Editing a minibinder against a Sulfolobaceae plasmid protein

The target is a protein, or possibly one domain of it, from plasmid pARN4 of the Sulfolobaceae.

Target sequence: MNMRWLKKREVIIYFLLFKKFRYEKFNIADAFSVLGPYFSKKVTYNSISYMTKIGLITKLSNVEYRLNPFDDFVLSFLAKPYLERRVTLRRRIQ

Starting binder sequence: MKEKKEKKKKMNKQLIKRLEEFIKEIEGLIKDYPNDPDIQELYDEEELKSFLKFLKIFKKELEKEQ

The two are predicted to dock like this:
Amino acid sequence: MNMRWLKKREVIIYFLLFKKFRYEKFNIADAFSVLGPYFSKKVTYNSISYMTKIGLITKLSNVEYRLNPFDDFVLSFLAKPYLERRVTLRRRIQ
Amino acid sequence: MKEKKEKKKKMNKQLIKRLEEFIKEIEGLIKDYPNDPDIQELYDEEELKSFLKFLKIFKKELEKEQ
């Protein structure tokens, strides 16, 4: 995996967005409003972009986002290596 | 107002319980990692440790809202 793990700041950003929006869609201006007391617009945008890249956030449009449920993200992380192994095993049985 | 506040509190309890379950599972994988070739084949130890840290921080923040 070529992706880095989240920084503490990014975990807190996810939590603050989760606290406000849960899994409902929000636009970038809403995110700036929630996070503005603590973080610059640049930090906020970069953090949302990285979380979108790694799968914690879904980008719905150019300016709309939604947090992915954290339990789905955890299960995906744990399940992915197992599922890849199952695909390999089915290929060998053919 | 009171009903909305209670619904949010109940959802947070469910999320905290789910986080605890995930934390235990990942802690088990890390504990067994040095002696289990199947775990070493499936997972990266540093990734497991980093993910555990994420879950613990998120759980701690949720608990502060309770």

The structures and binding effects described here, however plausible, are computed rather than measured.

The first design makes the edit Leu55Ile in the binder's third helix, which is expected to strengthen the complex. Leu55 only grazes target Val74, whereas isoleucine rests against both Val74 and Phe70. Elsewhere, binder Leu15 meets target Asp71, and binder Arg18 gains a salt bridge to target Asp72. The β-branched side chain may seat the binder better on this hydrophobic surface. This design becomes the incumbent, the best so far and the basis for further edits.

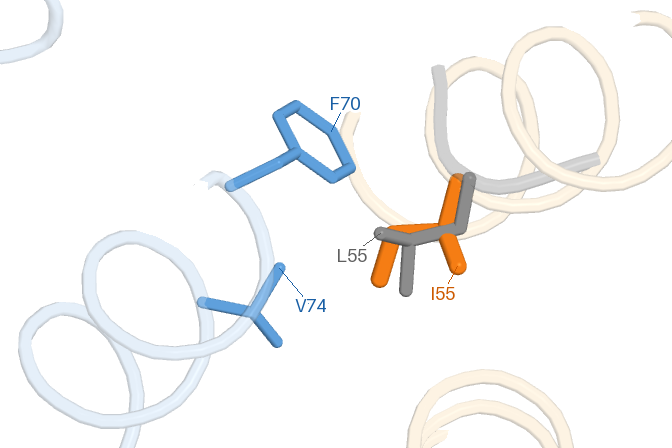
Leu55Ile is shown with the old side chain in gray, the new one in orange, and target Phe70 and Val74 in blue. Only one of the repeated predictions is pictured each time, with dashes for its possible hydrogen bonds; the text goes by what most predictions agree on, which may be fewer bonds.

Leu19Phe, in the first helix, seems to diminish predicted affinity. Leucine lies against target Phe70, and phenylalanine keeps that contact while also reaching Asp71. A bulky ring beside a carboxylate may be a poor fit despite the added contact. Leu19 stays.

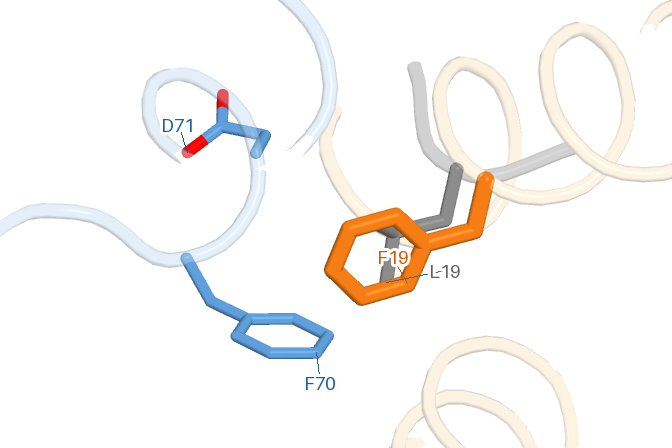
Leu19Phe is shown with target Phe70 and Asp71.

With Lys8Asn, also in the first helix, the modelled complex strengthens. Lys8 holds a positive charge near target Arg22, while the neutral asparagine just brushes that residue. Relief of repulsion is the likely benefit, and it comes even though binder Ile55 loses contact with target Phe70. The incumbent now carries Lys8Asn/Leu55Ile.

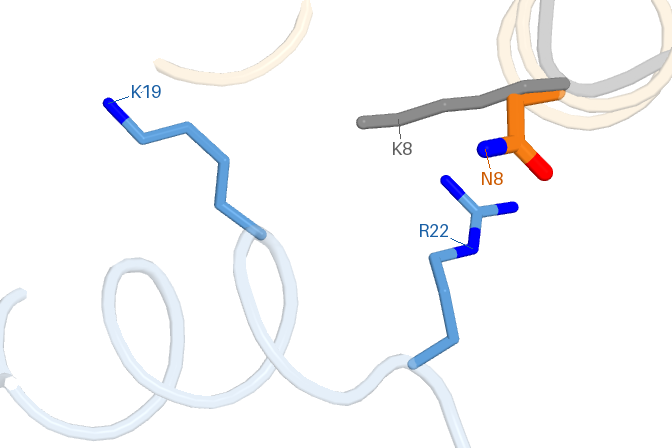
Lys8Asn is shown with target Lys19 and Arg22.

Glu47Thr, in the third helix, is expected to weaken the complex. Both side chains touch target Trp5 and Phe77, so the local contacts do not explain the result. The cost may lie elsewhere, as binder Leu19 parts from target Phe70 and binder Phe51 from target Val74. The edit is dropped.

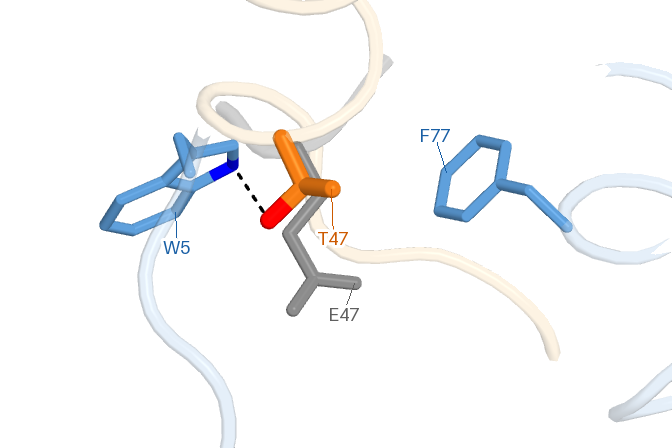
Glu47Thr is shown with target Trp5 and Phe77.

Leu19Ile/Glu65Ser, spanning the first and third helices, seems to diminish predicted affinity greatly. Ile19 still meets target Phe70, and binder Ile55 regains it. Glu65, however, lies along target Phe15 and Lys19 and forms a salt bridge with the lysine, while the short, neutral serine scarcely reaches either. That loss is a plausible cause, although this design cannot separate the two edits. Neither is kept.

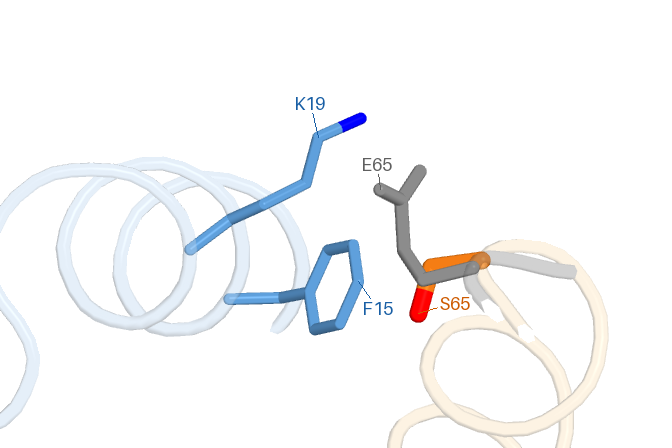
Glu65Ser is shown with target Phe15 and Lys19.

After Arg18Lys, in the first helix, the modelled complex stays about as strong as before. Arginine forms salt bridges with target Asp71 and Asp72, and lysine keeps the packing and the bridge at Asp71 only. Binder Phe54 also gains contact with target Phe70. A positive charge near Asp71 may be sufficient here, but with no clear gain the incumbent retains Arg18.

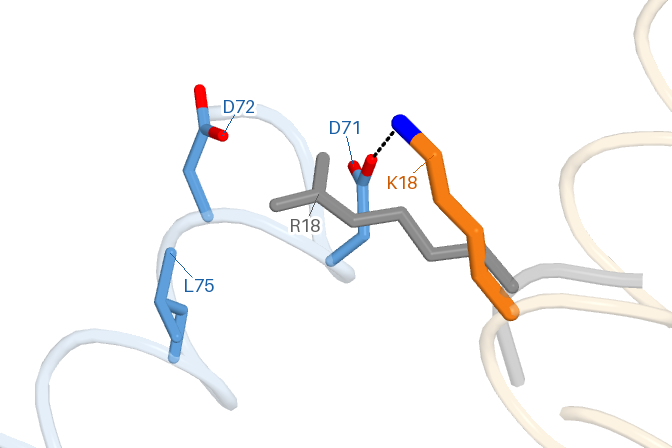
Arg18Lys is shown with target Asp71, Asp72 and Leu75.

Ile55Pro is expected to weaken the complex severely. Ile55 sits against target Val74, but the proline design cannot be placed reliably, so its contacts are unknown. Proline lacks the amide hydrogen needed for helical hydrogen bonding and probably distorts the third helix. The incumbent stands.

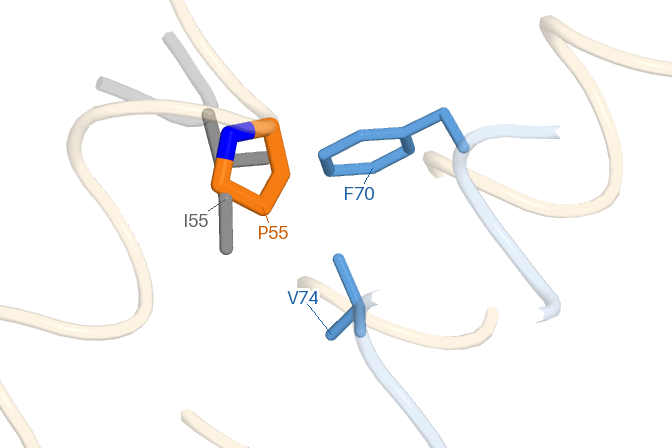
Ile55Pro is shown with target Phe70 and Val74.

Arg18Glu/Leu42Phe seems to reduce computed affinity sharply. Glu18 replaces the salt bridges to target Asp71 and Asp72 with a negative charge close to Asp71. In the second helix, Leu42 touches target Pro81 and Tyr82, whereas phenylalanine touches Pro81 and Arg85. Repulsion at the acidic patch is the readier explanation, though the larger ring may contribute. Both edits are discarded.

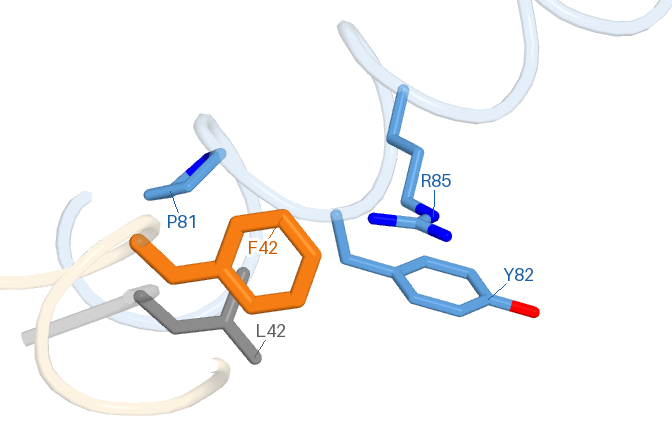
Leu42Phe is shown with target Pro81, Tyr82 and Arg85.

Owing to Leu19Ile alone, the predicted complex weakens. Leucine's packing against target Phe70 dwindles to a glancing touch, although binder Ile55 picks up that ring. Since phenylalanine also fares worse, position 19 appears to prefer the shape of leucine. The loss is smaller than with Leu19Ile/Glu65Ser, which suggests that the serine carries a cost of its own. Leu19 is retained.

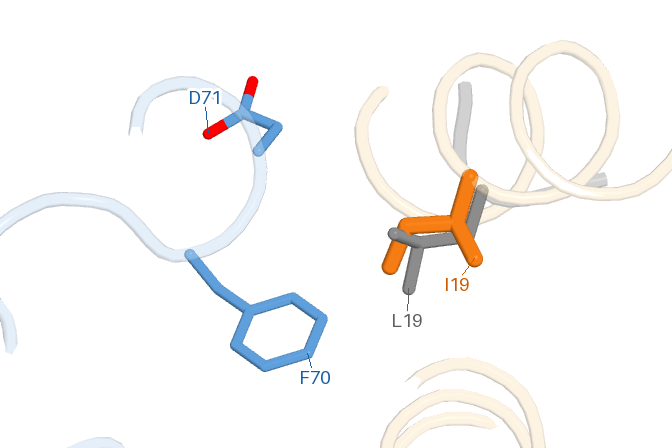
Leu19Ile is shown with target Phe70 and Asp71.

Glu65Asp, near the end of the third helix, seems to leave predicted affinity intact. Though shorter than glutamate, aspartate preserves the contacts with target Phe15 and Lys19, including the salt bridge. Set beside the serine result, this suggests that the carboxylate matters more than the exact length. The incumbent keeps Glu65.

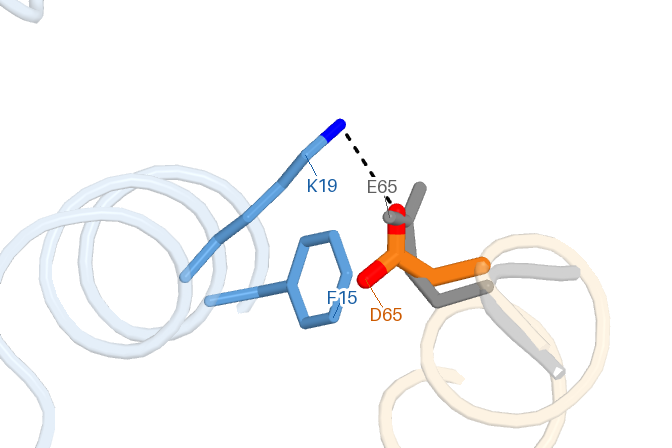
Glu65Asp is shown with target Phe15 and Lys19.

Leu15Phe, in the first helix, is expected to weaken the complex greatly. Leu15 rests against target Asp71, and with phenylalanine no dependable bound arrangement emerges. The ring may be too large for the space, but there are no contacts from which to confirm this. The edit is set aside.

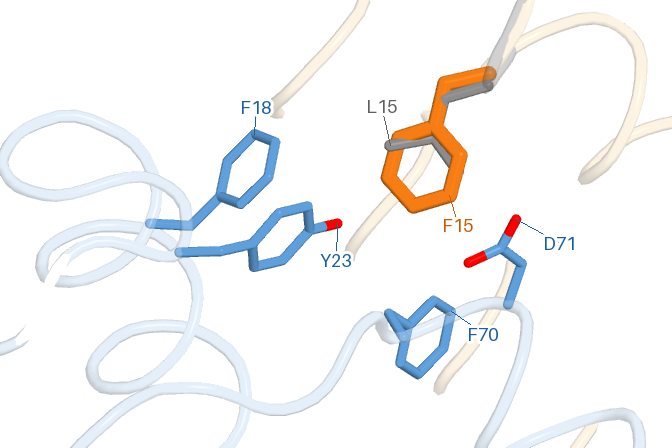
Leu15Phe is shown with target Phe18, Tyr23, Phe70 and Asp71.

Phe51Ile, in the third helix, seems to lower modelled affinity. Phe51 lies among target Phe73, Val74 and Phe77, while isoleucine touches Trp5 and Phe77. Binder Phe22, Leu48 and Ser50 also lose their respective contacts with target Leu78, Phe77 and Trp5. New contacts appear, including binder Leu62 with target Phe18, but apparently do not make up for the disturbed packing. The incumbent is unchanged.

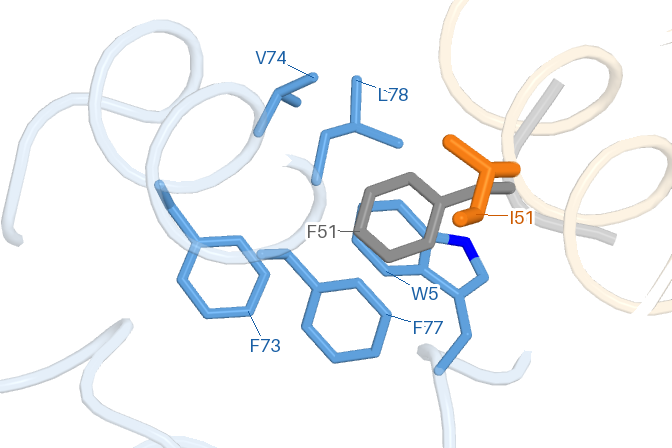
Phe51Ile is shown with target Trp5, Phe73, Val74, Phe77 and Leu78.

With Asn8Asp, the predicted strength of the complex stays much as before. Asparagine only brushes target Arg22, whereas aspartate settles against it and forms a salt bridge. Meanwhile binder Ser50 loses target Trp5. Removing the original positive charge thus appears to matter more than adding a negative one, perhaps because an ion pair must pay for displacing water. Asn8 remains.

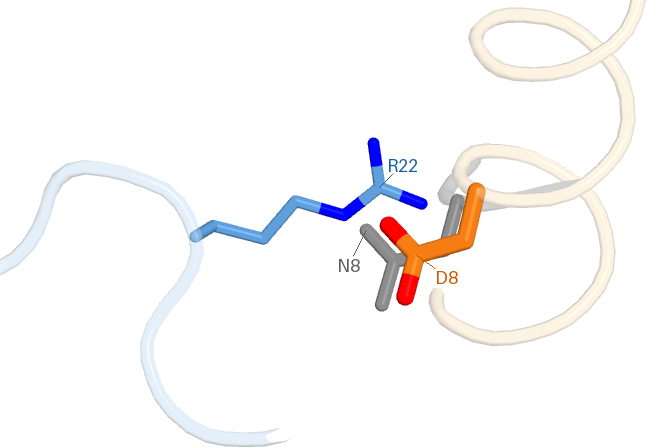
Asn8Asp is shown with target Arg22.

Ile55Leu, which restores the starting residue, is expected to weaken the complex greatly. Leucine here touches target Phe70 as well as the Val74 that isoleucine contacts, so its own contacts do not explain the loss. Elsewhere, binder Phe22, Tyr43 and Leu48 separate from target Leu78, Pro81 and Phe77, respectively. This supports the inference that isoleucine helps through the seating of the binder as a whole, and Ile55 stays.

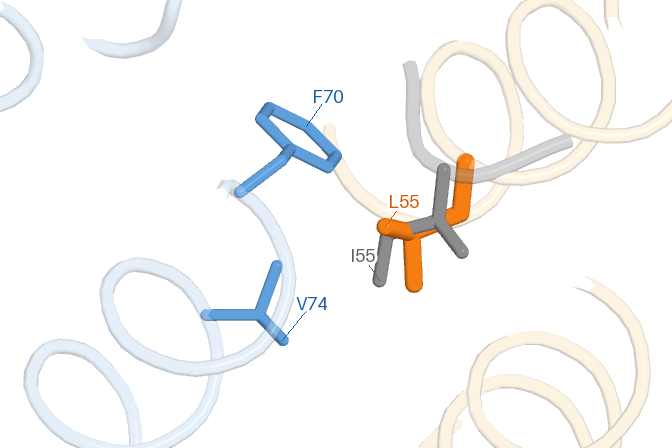
Ile55Leu is shown with target Phe70 and Val74.

Arg18Phe/Glu41Lys seems to diminish predicted affinity severely. In the incumbent, Arg18 pairs with target Asp71 and Asp72, and Glu41 in the second helix pairs with target Arg85. The edited binder has no trustworthy placement. Neither new side chain could preserve those salt bridges, and lysine might repel Arg85, but the share of each edit is unknown. Neither is carried forward.

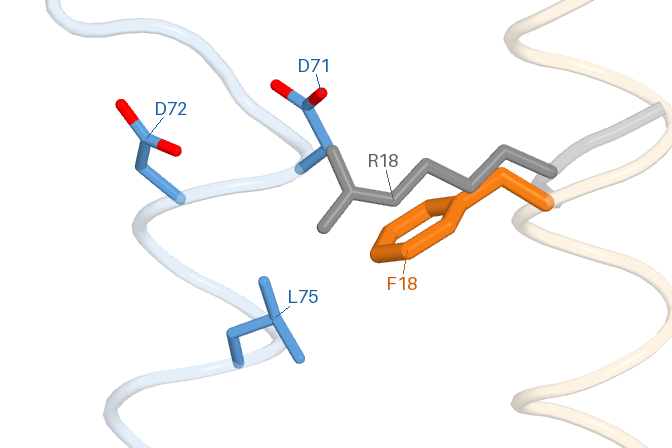
Arg18Phe is shown with target Asp71, Asp72 and Leu75.

Owing to Phe54Ser, in the third helix, the modelled complex strengthens. Phenylalanine lies against target Trp5, Leu6 and Val11. Serine keeps only Trp5, but adds a hydrogen bond to it, and binder Met11, Leu15 and Leu62 all gain contact with target Phe18. The small polar side chain may help both through its hydrogen bond and by giving the helices room to settle. Ser54 joins Asn8 and Ile55 in the incumbent.

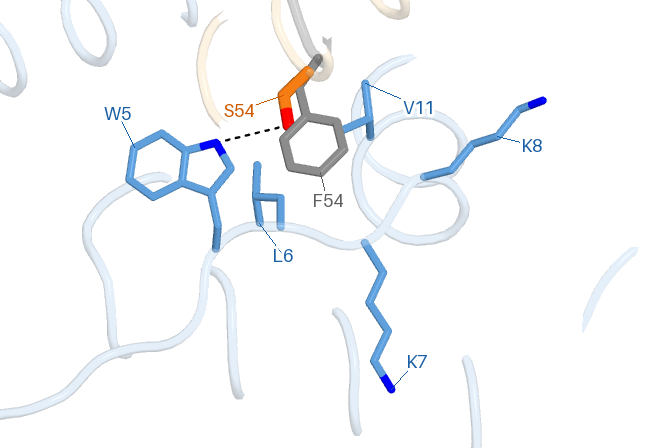
Phe54Ser is shown with target Trp5, Leu6, Lys7, Lys8 and Val11.

Met11Glu/Phe51Val seems to enhance predicted affinity. In the first helix, Glu11 trades methionine's contact with target Phe18 for a salt bridge to target Arg22. Val51 keeps target Trp5 and Phe77 but gives up Phe73 and Val74. Binder Tyr43 and Glu47 gain target Phe77, while some other contacts lapse, including binder Leu15 with target Phe18. Given the earlier loss with Phe51Ile, the salt bridge is an attractive explanation, but valine and the Ser54 background are both different, so neither edit can take the credit alone. Both enter the incumbent.

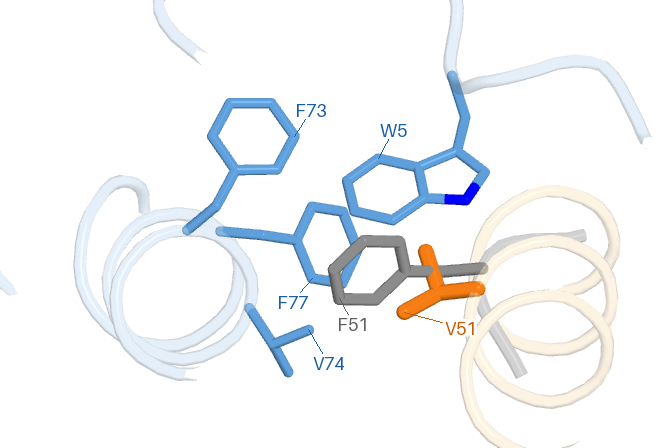
Phe51Val is shown with target Trp5, Phe73, Val74 and Phe77.

The best design overall is Lys8Asn/Met11Glu/Phe51Val/Phe54Ser/Leu55Ile. Its interface is modelled with confidence, and it is predicted to bind far better than the starting design.

Final binder sequence: MKEKKEKNKKENKQLIKRLEEFIKEIEGLIKDYPNDPDIQELYDEEELKSVLKSIKIFKKELEKEQ

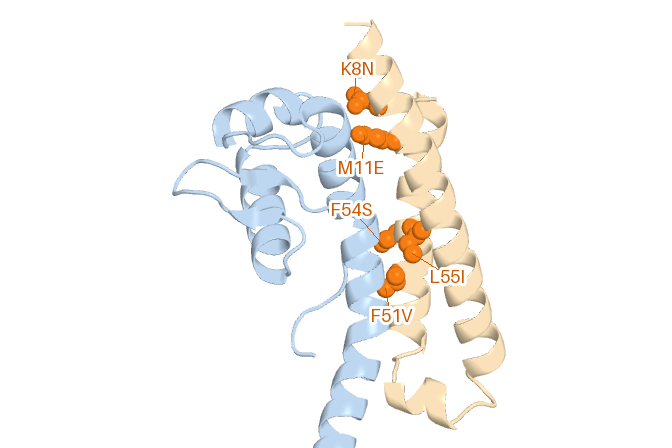
The final complex is shown with the target in pale blue, the binder in pale orange, and the side chains that differ from the start as orange spheres.

For this target, the predictions favor a hydrophobic binder face with carefully matched shapes: leucine at 19 against target Phe70, isoleucine at 55 against target Val74, and leucine at 15. Several positions that were never edited also carry the modelled interface. Binder Phe22, Ile26, Tyr43 and Leu48 cover the target surface from Val74 to Pro81, and binder Phe58 and Leu62 cover the aromatic patch around target Phe15 and Phe18. Beside target Trp5, a small hydrogen-bonding serine is preferred to phenylalanine at 54. Valine is accommodated at 51, at least in the company of Glu11 and Ser54.

Around this face, the predictions favor complementary charges. These are arginine or lysine at binder position 18 for target Asp71, an acidic residue at 65 for target Lys19, and a neutral or acidic residue at 8 near target Arg22. Glutamates at 11 and 41 suit target Arg22 and Arg85, though the evidence for each comes from paired edits. The predictions argue against like charges facing each other across the interface, proline or leucine at 55, phenylalanine at 15 or 19, isoleucine at 19, and threonine in place of Glu47.